# Replacements in a minibinder against a tail assembly chaperone

A methionine sits on a helix of the target, a tail assembly chaperone from Streptomycetaceae, with valines, alanines and a phenylalanine nearby. This helix, a leucine-rich loop and a short stretch of strand form the site addressed by a 72-residue minibinder. All structures and outcomes here are computed, and no affinity has been measured.

Target sequence: MGEYGTYDPASVRPGAPDRVPPAGALVDSDGNVLPTFDQRHTEPFEGLLYLGALTKTFTWLGHSFVLRTLGPDEQLAIALLVKPYVGTAGEQLAYTTAIAALATVSVDGEELPTPIGEDSQLAEWAHARFNYVKKNWFGFTIAQVFQEFLELEHTVAQVVEAMGKAFGPTDSTPGSNGASE

Starting binder: SEEELLDVLVQIVSRIIKNPDLSPDDKEKLLRFLFENFPDQMDEIEDLLREYLDPDEIRMFRRFYRKYKRDR

Initially, the binder's first helix runs along target T155, V156 and V159 and reaches L51, L54 and T55. Its second helix covers target P44, L48, A162, M163 and F167. Each mutant is made from, and compared with, the best design so far, called the incumbent.

## E4R, D21E and L30S

Binder E4 forms a salt bridge with target K56, hydrogen-bonds to T155 and the L152 backbone, and lies against the like-charged E151. Binder L30 rests on target P44 and L48, while D21 has no lasting contact.

Owing to these replacements, the complex is predicted to weaken, and the starting design stays. No reliable binding mode emerges. Arginine may be repelled by target K56, and serine gives up nonpolar surface, but their effects cannot be separated.

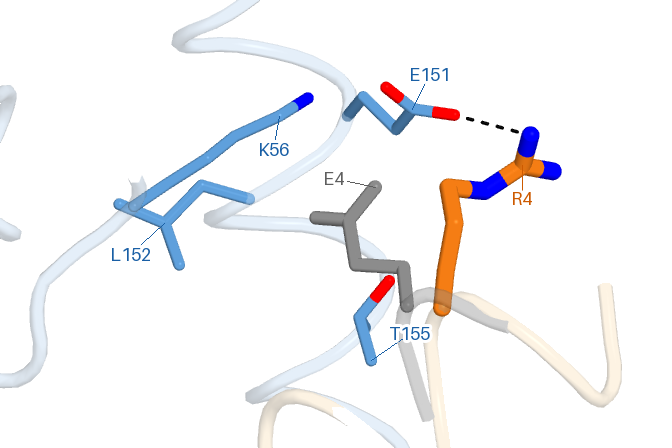
E4R beside target K56, E151, L152 and T155, with the old side chain in gray, the new one in orange and target residues in blue. Only one of the repeated predictions is pictured each time, with dashes for its possible hydrogen bonds; some don't hold up in repeat predictions, and the text doesn't count them.

## R15A, D21E and L22N

Binder R15 hydrogen-bonds to the backbone of target L51 and A53 and lies against L51 and L54. The binder's loop residues D21 and L22 make no consistent contact.

With these replacements introduced, predicted affinity holds steady, and the incumbent is kept. The binder sits differently: A15 only grazes target L51, N22 brushes E46 and G47, and E21 stays free. The new arrangement may compensate for the missing arginine bonds.

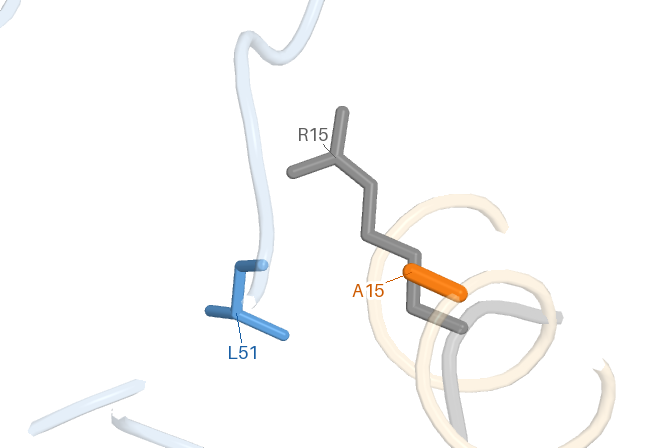
R15A near target L51, with the old binder superimposed on the new pose.

## L5F

Binder L5, in the first helix, rests against target T155.

Predicted binding after L5F is reduced, and the replacement is dropped. The mutant has no dependable placement from which to read contacts. A rigid aromatic ring may be too bulky where the two helices meet.

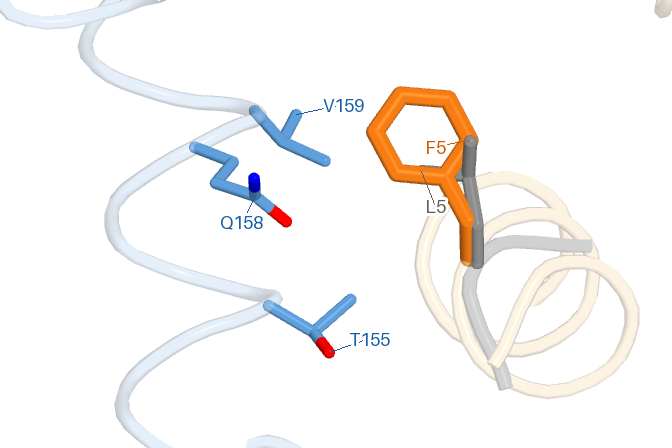
L5F with target T155, Q158 and V159.

## S1L, L5F and L9R

Binder S1 has no persistent partner, L5 touches target T155, and L9 touches target V159.

This combination lowers the modelled affinity and is discarded. The binder again lacks a credible pose. L5F is unfavorable alone and could account for the result, so the cost of a charged arginine beside target V159, though plausible, is unresolved.

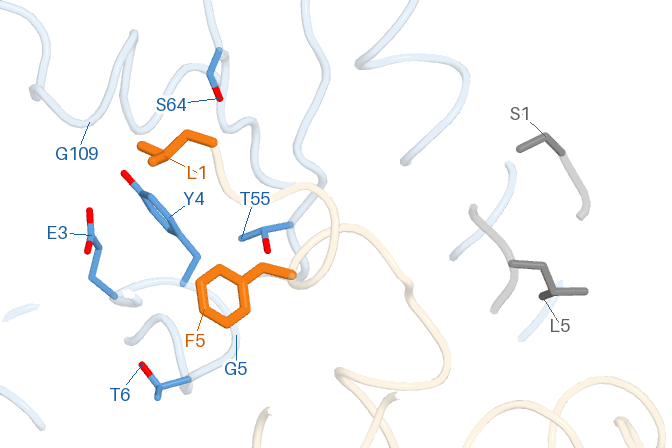
L5F and S1L, with the mutant superimposed on the earlier design's pose and target residues including E3, Y4, T55 and S64 drawn.

## R15H

This mutant changes only binder R15, the hydrogen-bond donor to the backbone of target L51 and A53.

The binder bearing R15H is predicted to underperform the incumbent, which remains in place. Its position on the target is uncertain. Histidine is probably too short to reproduce the arginine's bonds, and no compensating arrangement appears as it does in the R15A-containing mutant.

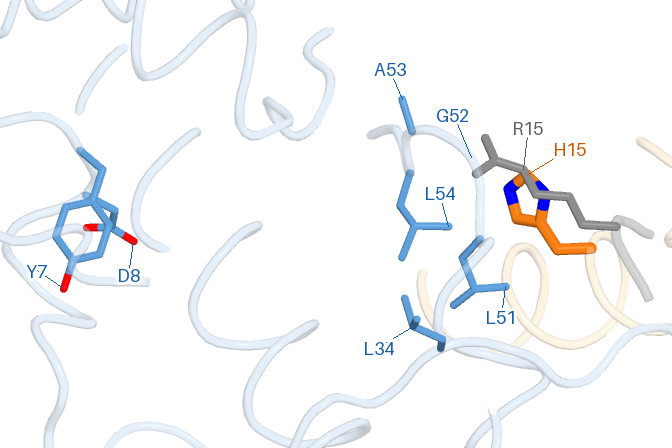
R15H with nearby target residues, including L51, G52, A53 and L54.

## R72Q

R72, the binder's last residue, has no regular contact with the target.

The modelled complex stays about as strong with R72Q, which is not retained. Q72 is likewise unengaged, consistent with a terminus outside the interface. The pose shifts and binder F33 leaves target P44, at no evident cost.

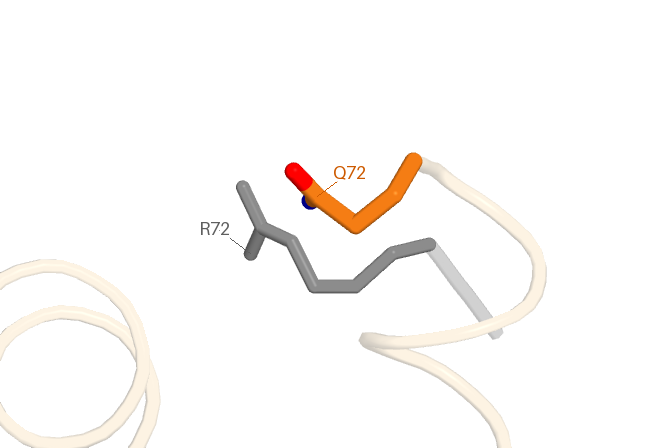
R72Q, with no target residue close enough to be drawn.

## E4L

Binder E4 pairs with target K56 and hydrogen-bonds to T155 and the L152 backbone, while lying close to the acidic E151.

With E4L introduced, predicted affinity rises, and this mutant becomes the incumbent. L4 nestles against target K56, E151, L152 and T155. In the shifted pose, the backbone of binder S1 hydrogen-bonds to target E151, and binder F33 loses P44 and M163. Removing charge repulsion and covering the nonpolar parts of these side chains apparently outweighs the lost polar bonds.

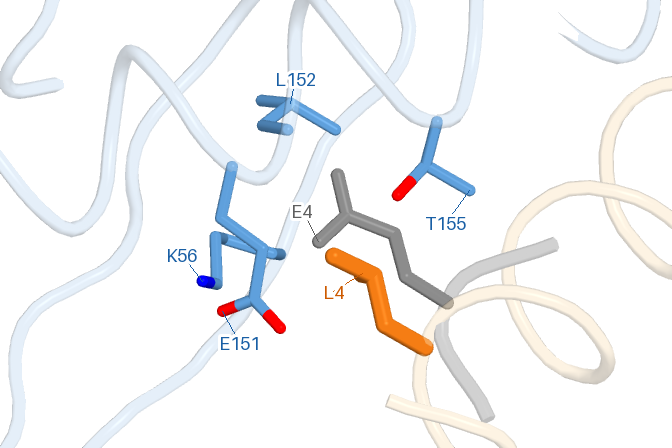
E4L among target K56, E151, L152 and T155.

## V8I, S23T and N37E

Binder V8 contacts target T155 and V156, and N37, in the second helix, contacts target A162. Binder S23 has no stable partner.

Computed binding after these replacements is essentially unchanged, so the E4L design stays. I8 additionally reaches target L54 and L152, E37 forms a salt bridge with K165, and T23 remains free. As the pose shifts, binder S1 gains a hydrogen bond to target E151, but L4 loses L152. The added contacts bring no net benefit in this setting.

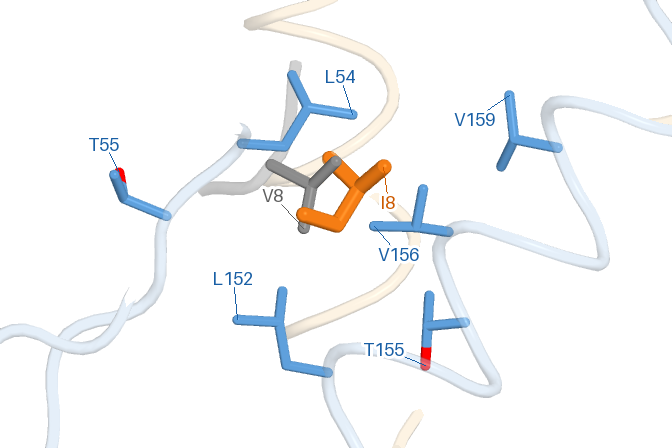
V8I with target L54, T55, L152, T155, V156 and V159.

## R72Q with L4 in place

Binder R72 is still out of contact in the E4L incumbent.

R72Q modifies the terminus, and the expected affinity holds steady. Glutamine finds no target partner either, again suggesting that this position matters little. The arginine is kept.

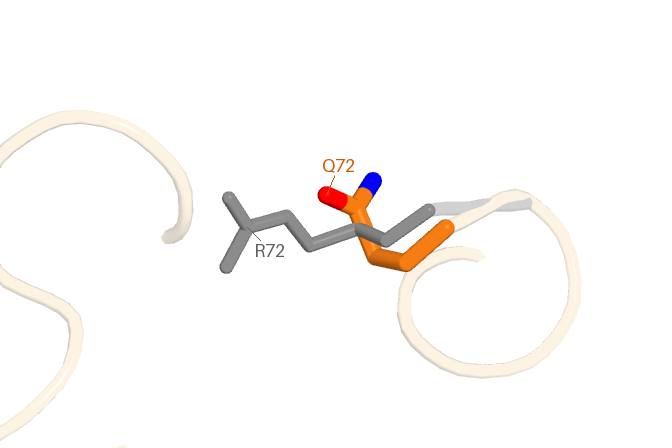
The R72Q replacement, which has no target residue near enough to show.

## V8I, F33A and N37E

Binder V8 lies on target T155 and V156, F33 now lies on A166 and F167, and N37 lies on A162.

The binder bearing these replacements is predicted to outperform the incumbent by a wide margin, and all three are carried forward. I8 spans target L152, T155, V156 and V159, A33 touches only A166, and E37 pairs with K165. The pose shifts, bringing binder K29 onto target F167 and taking L4 off L152.

V8I and N37E give no gain alongside S23T, which suggests that removing the F33 ring lets the second helix seat better. F33A is not tested alone, however, so the gain belongs to the combination.

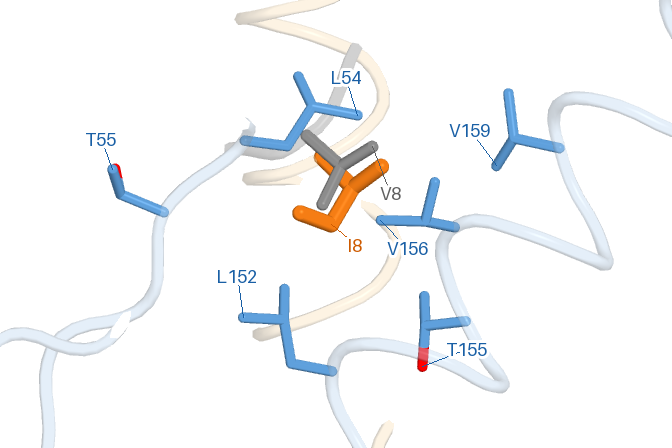
V8I shown against target L54, T55, L152, T155, V156 and V159.

## L30I

Binder L30 now fits against a nonpolar cluster of target L48, M163 and F167.

Owing to L30I, the predicted complex strengthens, and the mutant becomes the incumbent. I30 has the same partners, while binder I12 loses target M163. These contacts do not explain the gain, although isoleucine's branching may suit the cluster's shape.

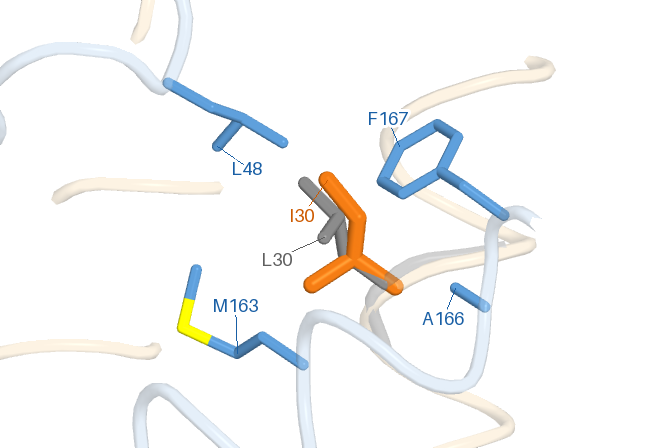
L30I with target L48, M163, A166 and F167, the old binder overlaid on the new pose.

## Q11A

Binder Q11 rests on target L54 and hydrogen-bonds to the backbone and side chain of T55.

With Q11A introduced, modelled affinity stays level, and Q11 is retained. A11 makes only a glancing contact with target L54. The lost hydrogen bonds seem to contribute little, perhaps because water can satisfy the same groups.

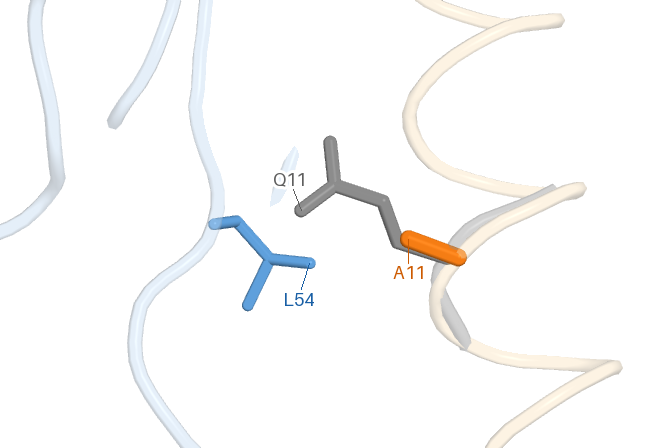
Q11A near target L54, with the old binder aligned to the new pose.

## R15M

In the incumbent, binder R15 still hydrogen-bonds to the backbone of target L51 and A53.

Predicted binding after R15M is reduced, and the arginine stays. M15 lies against target L51 and L54, and a shift brings binder I12 onto M163 and L22 onto G47. Methionine cannot donate side-chain hydrogen bonds, and the added packing apparently falls short of replacing them. With the histidine and alanine results, this suggests that arginine suits this pose, though another pose can do without it.

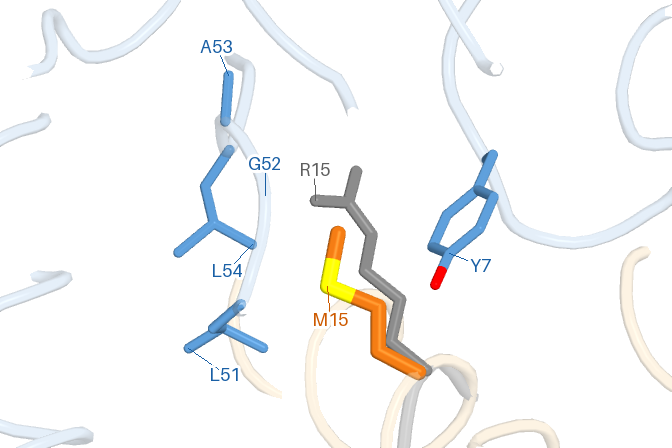
R15M with target Y7, L51, G52, A53 and L54, the old binder superimposed on the new pose.

## N19L

Binder N19, in the loop between the helices, touches target F45 and hydrogen-bonds to the G47 backbone.

N19L leaves the computed affinity about where it is and is not adopted. L19 lies against target G47 and L51, so nonpolar contact seems to offset the lost hydrogen bond.

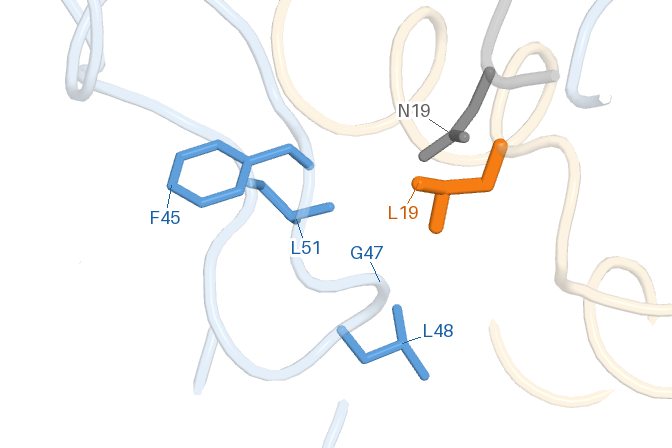
N19L beside target F45, G47, L48 and L51.

## E37V

Binder E37 rests on target A162 and forms a salt bridge with K165.

The binder bearing E37V is predicted to fall far below the incumbent and is discarded. V37 keeps target A162 but cannot pair with K165. In the shifted pose, binder I8 and I12 lose target V159 and I8 also loses T155, while I8 gains L54 and A33 gains F167. The salt bridge may hold both helices in register, although valine's low helix propensity could also contribute.

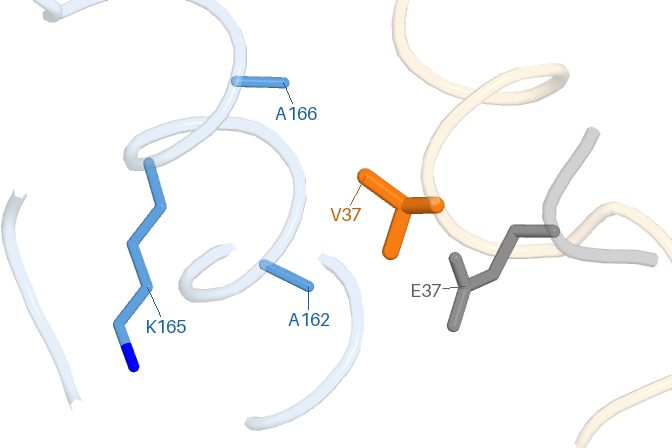
E37V with target A162, K165 and A166.

## The resulting design and what the target favors

The best design carries E4L, V8I, L30I, F33A and N37E. It is predicted to bind far better than the starting design, with a confidently modelled interface.

Final binder: SEELLLDILVQIVSRIIKNPDLSPDDKEKILRALFEEFPDQMDEIEDLLREYLDPDEIRMFRRFYRKYKRDR

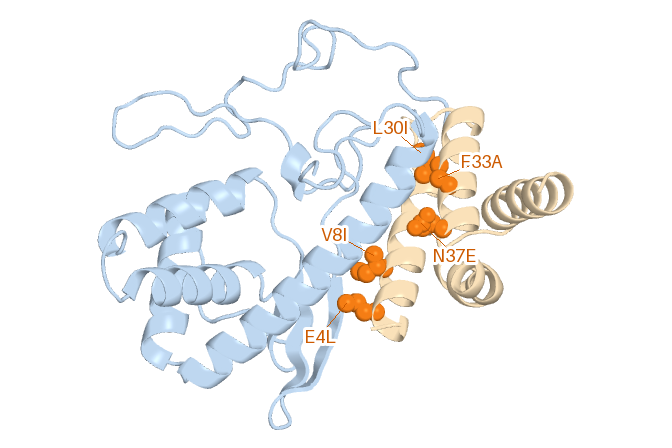
The final complex, with the target in pale blue, the binder in pale orange and side chains that differ from the start as orange spheres.

The predictions favor an aliphatic face on the binder's first helix, with L5, I8, L9 and I12 along the target's T155–V159 stretch. Binder position 4, between target K56 and E151, does better with leucine than glutamate. On the second helix, they favor isoleucine at 30 against target L48, M163 and F167, and glutamate at 37 opposite K165. Alanine at 33, facing target A166, is favored in combination with I8 and E37.

In this pose, arginine is preferred at binder position 15, where it reaches the backbone of target L51 and A53. Positions 11, 19 and 72 tolerate the replacements tried. The predictions argue against phenylalanine at 5, histidine or methionine at 15, and especially valine at 37. Arginine at 4 or 9 and serine at 30 are also suspect, though each is tested only alongside other replacements.